Mutations at the Interface Between a Nanobody and Bacterial Ribosomal Protein uL29

The surface considered here sets a binder an awkward chemical problem. It is largely helical and densely charged, with acidic and basic side chains close together, so a group that pairs well with one target residue may sit near another of its own charge. Between the charges lie only small greasy patches. A binder therefore has to satisfy the charges and polar groups while still finding something to pack against.

The target is the large ribosomal subunit protein uL29 from Bacteria candidate phyla, a component of the ribosome's large subunit. Its sequence, which may be one domain of the protein, is: MKRNDIKALHQKTEVELNKELLDLTHSLANMRLQKKVGKLSSVSKLKNLSDDIARIKTILTEKKTQIK

The binder is a nanobody, a single antibody domain that makes contact mainly through three loops, CDR1, CDR2 and CDR3. The starting sequence is: QVQLVESGGGSVQAGGSLRLSCAASGKIDDLDGVGWFRQAPGKEREGVAALNLVTRRTYYADSVKGRFTVSLDNAKNTVYLQMNSLKPEDTALYYCAAAESYTSEPLRVENYDYWGQGTQVTVSA

In silico complex, binder last:
């Protein structure tokens, strides 16, 4: 996720962020299965996806606690 | 490195249809997104349609919703843009683009890393 894209996340609603988080979490689970059976061609995508999920979770927590 | 080659542009009358193709080659396993952009004379390049390869969601500009459909053929590594009910306002140079990073803003030009040369679409009244 690029720096300007991260800035745009802060402008999204909790509903939008939760929907995106669910989609990314589903995608991470599929990548982990692909890695386990030796079909994942880019292991760095797992780390990048995990980092993107963690970032969205942090922003959601900030919005729920009214911390910016 | 990723190479993108567009094809399928041409001239049609208003109300007609075209299908654009974008053949991708190189290190395509690292891509997280693909999209179609267009640039009309005197205007800035704008996002038209995109497919997020991480979530598999599609995105469309409001001006093309219901008329254009983006799709992917994984076996051929080819992205398509089906354009129906074409209008003169759709006249533009159409670009295929690909992104190495996940983006939550898939219609923004700034989020794309690789670009094709473009294919011209001309829609006459």
């Amino acid at each position: 996720m690029k720096r300007n894209d991260i800035k745009a996340l802060h402008q999204k609603t909790e509903v939008e962020l939760n929907k995106e988080l669910l989609d990314l979490t589903h995608s991470l689970a599929n990548m982990r299965l692909q890695k386990k059976v030796g079909k994942l061609s880019s292991v760095s995508k797992l780390k990048n996806l995990s980092d993107d999920i963690a970032r969205i979770k942090t922003i959601l927590t900030e919005k729920k606690t009214q911390i910016k | 490195q990723v190479q993108l080659v567009e094809s399928g542009g041409g001239s049609v009358q208003a109300g007609g249809s075209l299908r654009l193709s974008c053949a991708a080659s190189g290190k395509i396993d690292d891509l997280d997104g693909v999209g179609w952009f267009r640039q009309a004379p005197g205007k800035e390049r704008e996002g038209v349609a995109a497919l997020n390869l991480v979530t598999r969601r599609t995105y469309y500009a409001d001006s093309v919703k219901g008329r254009f459909t983006v799709s992917l053929d994984n076996a051929k590594n080819t992205v398509y843009l089906q354009m129906n009910s074409l209008k003169p306002e759709d006249t533009a140079l159409y670009y295929c683009a690909a992104a190495e990073s996940y983006t939550s803003e898939p219609l923004r030009v700034e989020n794309y890393d690789y670009w094709g040369q473009g294919t011209q679409v001309t829609v006459s009244a």

Residues are numbered sequentially along each chain, not by an antibody scheme. Both the structures and the changes in binding described here are computed, the latter by a model that scores predicted interfaces; none is measured.

In the starting model, CDR1 gathers around target K45: the backbones of binder D29 and L31 hydrogen-bond to it, D32 forms a salt bridge with it, and D30 hydrogen-bonds to target S42. In CDR2, V54 packs on target L49 and its backbone hydrogen-bonds to S27, T55 packs on D23, and R57 forms a salt bridge with D23 despite the like charge of nearby K19. In CDR3, Y102 packs on target M1, E20 and L24 and hydrogen-bonds to E20. T103 and S104 engage D5, E105 pairs with K12, and D113 pairs with K2. Each candidate below is built on the template, meaning the best design so far.

The first candidate carries R57->L in CDR2. If R57->L is engineered into this binder, the target is predicted to find it a much looser partner. In the template, R57 packs on target D23 and forms a salt bridge with it. The leucine variant has no interface that the model places with confidence, so its new contacts cannot be read. A likely reason is that leucine has no charge to offer D23. The template stays as it was.

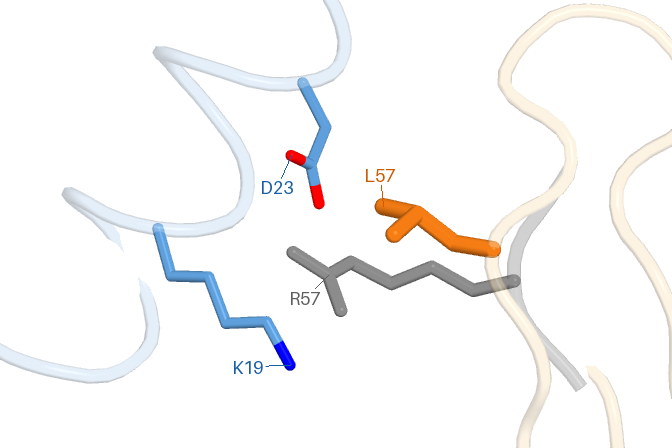
Close-up of R57->L, with the old side chain in gray, the new one in orange and target residues K19 and D23 in blue. Only one of the repeated predictions is pictured each time, with dashes for its possible hydrogen bonds; the text goes by what most predictions agree on, which may be fewer bonds.

The next candidate carries D32->K in CDR1. Once D32->K is made, the binder is expected to grip the target far more loosely than the template does. D32 forms a salt bridge with target K45, and the mutation replaces its negative charge with a positive one. No reliable placement is predicted for the variant, but repulsion between two lysines is a plausible cause. The template is again retained.

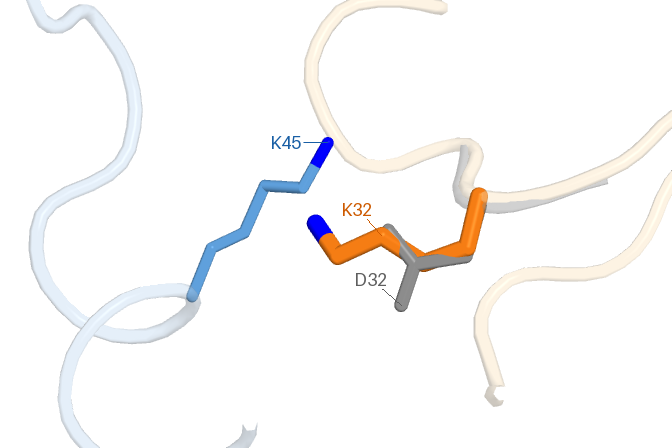
Close-up of D32->K, with the variant laid onto the earlier design's pose and target residue K45 shown.

The following candidate changes the neighboring CDR1 residue, D30->Y. With D30->Y in place, the binder is predicted to match the template. The aspartate hydrogen-bonds to target S42, whereas the tyrosine packs on that same serine. One modest contact seems to stand in for another. With no clear gain, the mutation is not carried forward.

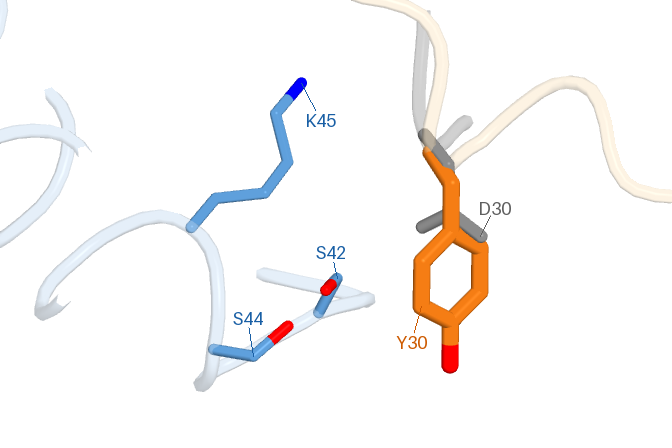
Close-up of D30->Y, with target residues S42, S44 and K45 shown.

Two CDR1 mutations, D29->A and L31->Y, are then made together. In terms of binding, the pair is a predicted improvement over the template. In the template, both residues hydrogen-bond to target K45 through their backbones; in the new model, A29 and Y31 make only slight contact with it. The backbone of D30 now hydrogen-bonds to K45, while the D30 bond to S42 and the E105 salt bridge with K12 disappear. These contacts do not explain the gain, and neither mutation can be credited separately. Both enter the template.

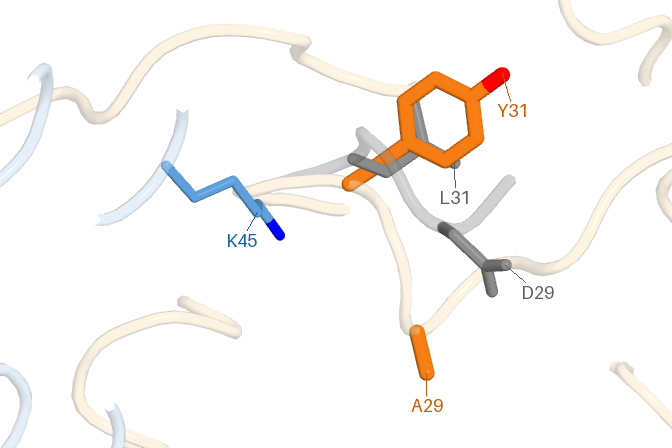
Close-up of D29->A and L31->Y, with the old binder laid onto the new pose and target residue K45 shown.

The next candidate combines D32->E in CDR1 with R108->L in CDR3. If D32->E and R108->L are engineered into this binder, the target is predicted to find it a much looser partner. D32 forms its salt bridge with target K45, and R108 lies at the edge of the interface, just touching N4. Glutamate keeps the negative charge on a longer side chain, so charge alone does not account for the loss. The variant has no trustworthy modelled interface, and the two effects cannot be separated. Neither mutation is kept.

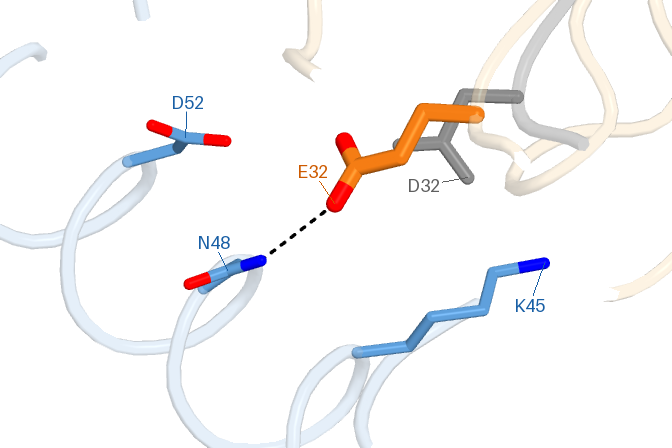
Close-up of D32->E, with target residues K45, N48 and D52 shown.

A single CDR3 mutation follows, E110->A. Once E110->A is made, the binder is expected to grip the target about as tightly as the template does. E110 has only glancing contact with target K2 and N4, and the alanine keeps a slight touch on K2. So little is at stake at this position that removing the charged side chain plausibly costs almost nothing. The template is unchanged.

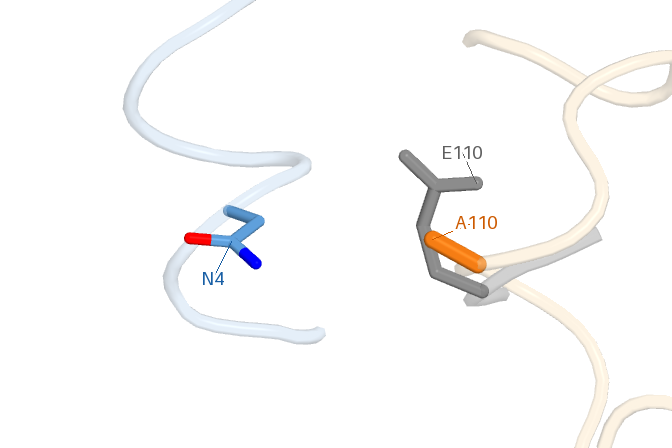
Close-up of E110->A, with target residue N4 shown.

The next candidate carries S101->G, also in CDR3. With S101->G in place, the binder is predicted to underperform the template by a wide margin. Both serine and glycine make only slight contact with target M1 and K2. Elsewhere, backbone hydrogen bonds appear from Y31 to K45 and from E100 and Y102 to K2, while the one from S104 to K12 is lost. This tally does not explain so large a drop. Glycine's greater flexibility may contribute, but that is only a possibility. S101 remains in the template.

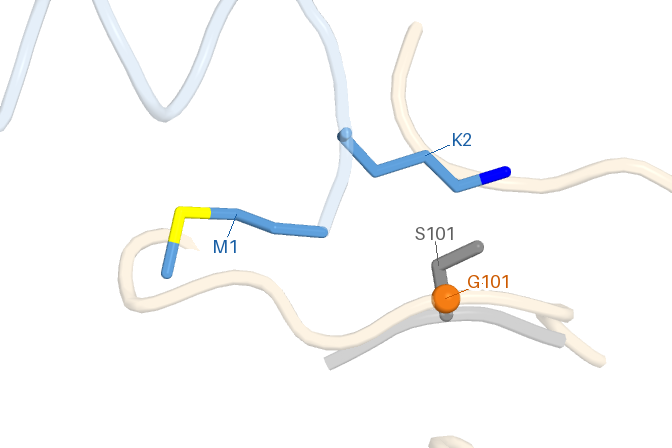
Close-up of S101->G, with target residues M1 and K2 shown.

Further along CDR3, the next candidate carries S104->T. In terms of binding, S104->T is a predicted improvement over the template. The serine hydrogen-bonds to target D5 and K12 through both its backbone and its side chain. Threonine keeps the backbone bonds, directs its side-chain hydrogen bonds to K12 and E20, and packs on D5, L9 and K12. The likely benefit is the added methyl group, which provides packing without giving up the hydroxyl. T104 joins the template.

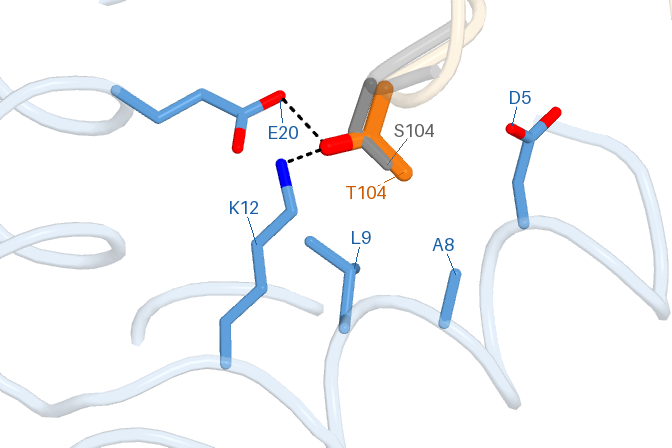
Close-up of S104->T, with target residues D5, A8, L9, K12 and E20 shown.

The tyrosine beside this region is changed next, Y102->F. If Y102->F is engineered into this binder, the target is predicted to find it a much looser partner. Y102 packs on target M1, E20 and L24 and hydrogen-bonds to E20. Phenylalanine keeps the ring but lacks the hydroxyl, so losing the polar contact with E20 is a reasonable explanation. The model gives no dependable placement for the variant, however. Y102 stays.

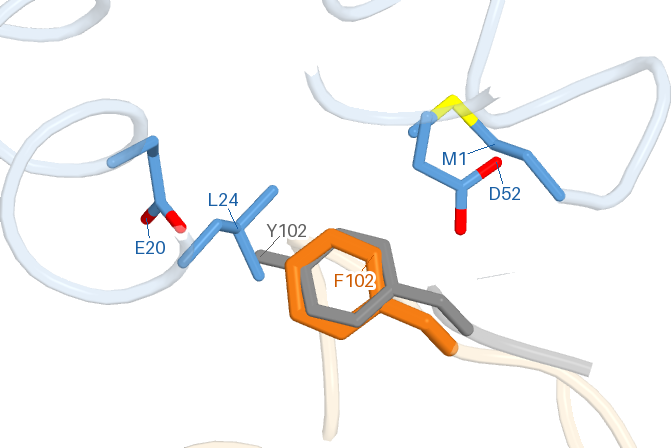
Close-up of Y102->F, with target residues M1, E20, L24 and D52 shown.

The next candidate pairs Y31->L in CDR1 with P106->G in CDR3. Once Y31->L and P106->G are made, the binder is expected to grip the target far more loosely than the template does. Y31 only grazes target K45, and L31 loses even that; residue 106 has no lasting contact before or after. The wider interface shifts: R57 pairs with E20 instead of packing on D23, Y102 no longer packs on E20, and T104 no longer packs on D5. The loss may come from this rearrangement, but it cannot be assigned to either mutation. The template is retained.

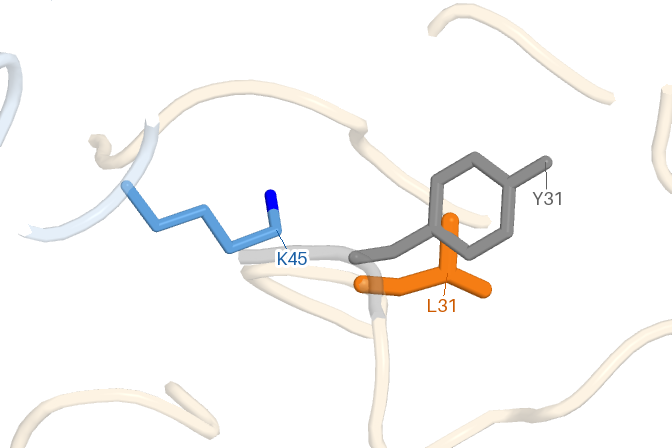
Close-up of Y31->L, with target residue K45 shown.

Two CDR3 mutations come next, S101->G and T104->F. With S101->G and T104->F in place, the binder is predicted to underperform the template by a wide margin. F104 packs broadly, on target M1, D5, L9, E20, L24 and I56, but it lacks the threonine hydroxyl that hydrogen-bonds to K12 and E20. Y102 also stops packing on M1 and E20, perhaps because the larger ring crowds it. G101 still makes only slight contact, now with K2 alone. The two contributions remain entangled, and neither mutation is kept.

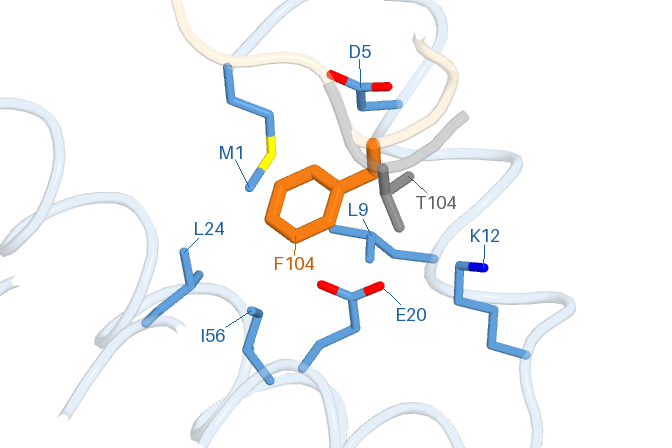
Close-up of T104->F, with target residues M1, D5, L9, K12, E20, L24 and I56 shown.

The next candidate returns to CDR1 with D32->F. In terms of binding, D32->F is a predicted improvement over the template. The aspartate's salt bridge with target K45 is replaced by an aromatic ring packing on K45 and N48. K27 now hydrogen-bonds to and packs on S41, and D30 packs on S42, although the D30 and T104 backbone bonds to K45 and K12 are lost. An aromatic ring can pack well against a lysine side chain, which may offset the missing charge pair. F32 enters the template.

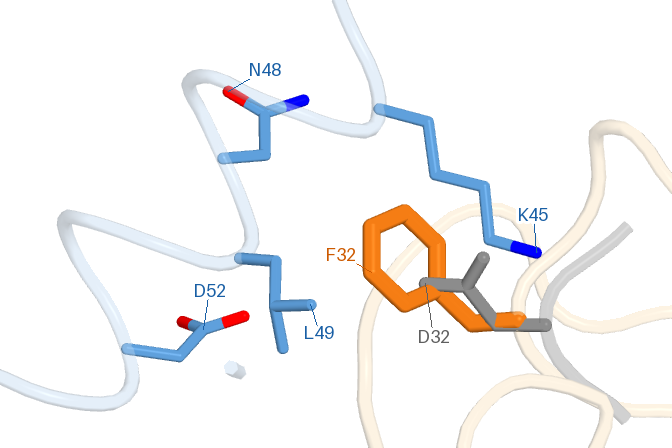
Close-up of D32->F, with target residues K45, N48, L49 and D52 shown.

R57->Q in CDR2 and Y102->F in CDR3 are then combined. If R57->Q and Y102->F are engineered into this binder, the target is predicted to find it a much looser partner. R57 forms a salt bridge with target D23; Q57, which is polar but uncharged, only grazes D23 and K19. F102 still packs on M1 and L24 but loses both its packing on E20 and its hydrogen bond there. Weaker polar pairing at both positions fits the result, though their shares cannot be divided. The template stands.

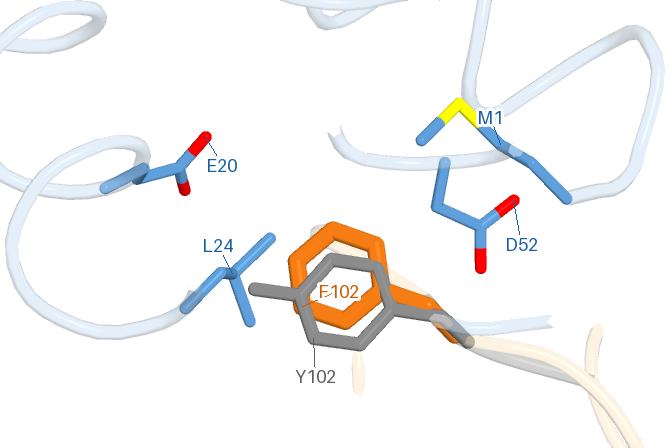
Close-up of Y102->F, with target residues M1, E20, L24 and D52 shown.

The next candidate joins Y102->F to N111->R, both in CDR3. Once Y102->F and N111->R are made, the binder is expected to grip the target far more loosely than the template does. N111 hydrogen-bonds to target N4, while R111 packs on N4 and D5 and forms a salt bridge with D5. F102 again loses its contacts with E20, and T104 loses its hydrogen bonds to K12 and E20 and its packing on D5. The new salt bridge apparently does not make up for these polar losses. Neither mutation is carried forward.

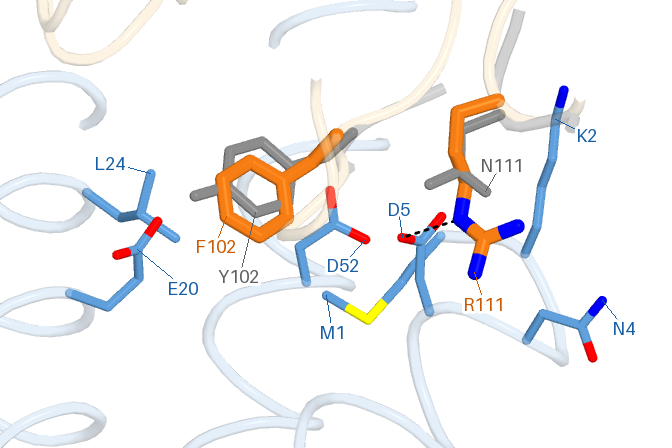
Close-up of Y102->F and N111->R, with target residues M1, K2, N4, D5, E20, L24 and D52 shown.

In CDR2, the next candidate carries V54->W. With V54->W in place, the binder is predicted to underperform the template by a wide margin. V54 packs on target L24 and L49 while its backbone hydrogen-bonds to S27. The tryptophan packs instead on S27, N30, M31 and Q34, and the K27 contacts with S41 vanish. The bulky ring is probably too large for the valine's place. V54 is retained.

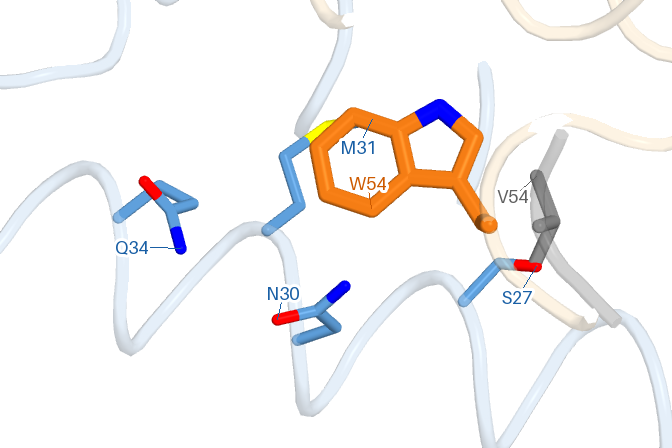
Close-up of V54->W, with the old binder laid onto the new pose and target residues S27, N30, M31 and Q34 shown.

The next candidate combines V54->I in CDR2 with T104->S in CDR3. In terms of binding, the pair is predicted to be a large step backward from the template. I54 keeps the backbone bond to target S27 and packs on K45 and L49, but no longer on L24. S104 hydrogen-bonds to D5 and K12, yet it loses threonine's packing on D5, L9 and K12 and its bond to E20. The lost methyl packing at residue 104 may contribute, but the change at V54 prevents a firm assignment. The template is unchanged.

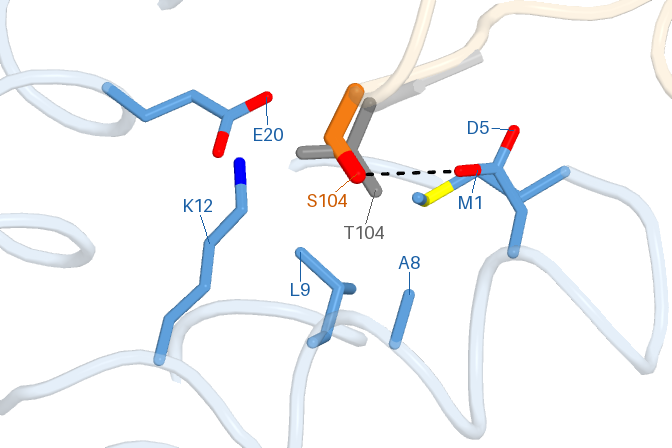
Close-up of T104->S, with target residues M1, D5, A8, L9, K12 and E20 shown.

The best design overall is therefore the template carrying D29->A, L31->Y, D32->F and S104->T, which is predicted to bind far more tightly than the starting design. Its sequence is: QVQLVESGGGSVQAGGSLRLSCAASGKIADYFGVGWFRQAPGKEREGVAALNLVTRRTYYADSVKGRFTVSLDNAKNTVYLQMNSLKPEDTALYYCAAAESYTTEPLRVENYDYWGQGTQVTVSA

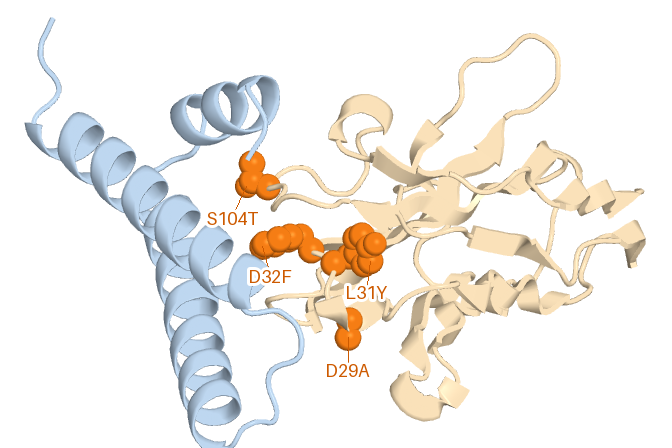
The whole final complex, with the target in pale blue, the binder in pale orange and the side chains that differ from the start as orange spheres.

Taken together, the predictions favor a binder that meets this target's charges selectively and fills its small greasy patches with side chains of matching size. In CDR1, the region around target K45 favors an aromatic residue at position 32: phenylalanine improves on aspartate, while lysine is strongly disfavored and glutamate fails only in company with R108->L. Alanine at 29 and tyrosine at 31 are favored as a pair, with their separate merits unresolved. Position 30 tolerates either a polar contact or tyrosine packing near S42.

In CDR2, position 57 calls for a positive charge facing target D23. Leucine alone is strongly disfavored, and glutamine fares no better, though it is tested only alongside Y102->F. Position 54 suits the compact valine, which fits against L24 and L49. Tryptophan is too disruptive there, and isoleucine remains unproven because it is tested only with T104->S.

In CDR3, position 102 needs an aromatic ring that also carries a hydroxyl, so that it can pack near M1 and L24 and hydrogen-bond to E20. Phenylalanine is strongly disfavored alone and in both combinations. Position 104 favors threonine, small enough to pack on L9 and polar enough to reach K12 and E20; serine is the weaker choice when compared directly, and phenylalanine fails alongside S101->G. Serine is worth keeping at 101, even though its contacts do not show why. By contrast, E110 appears dispensable. The broader caution is that extra contacts, even a new salt bridge, are not predicted to help when they accompany the loss of well-placed polar groups.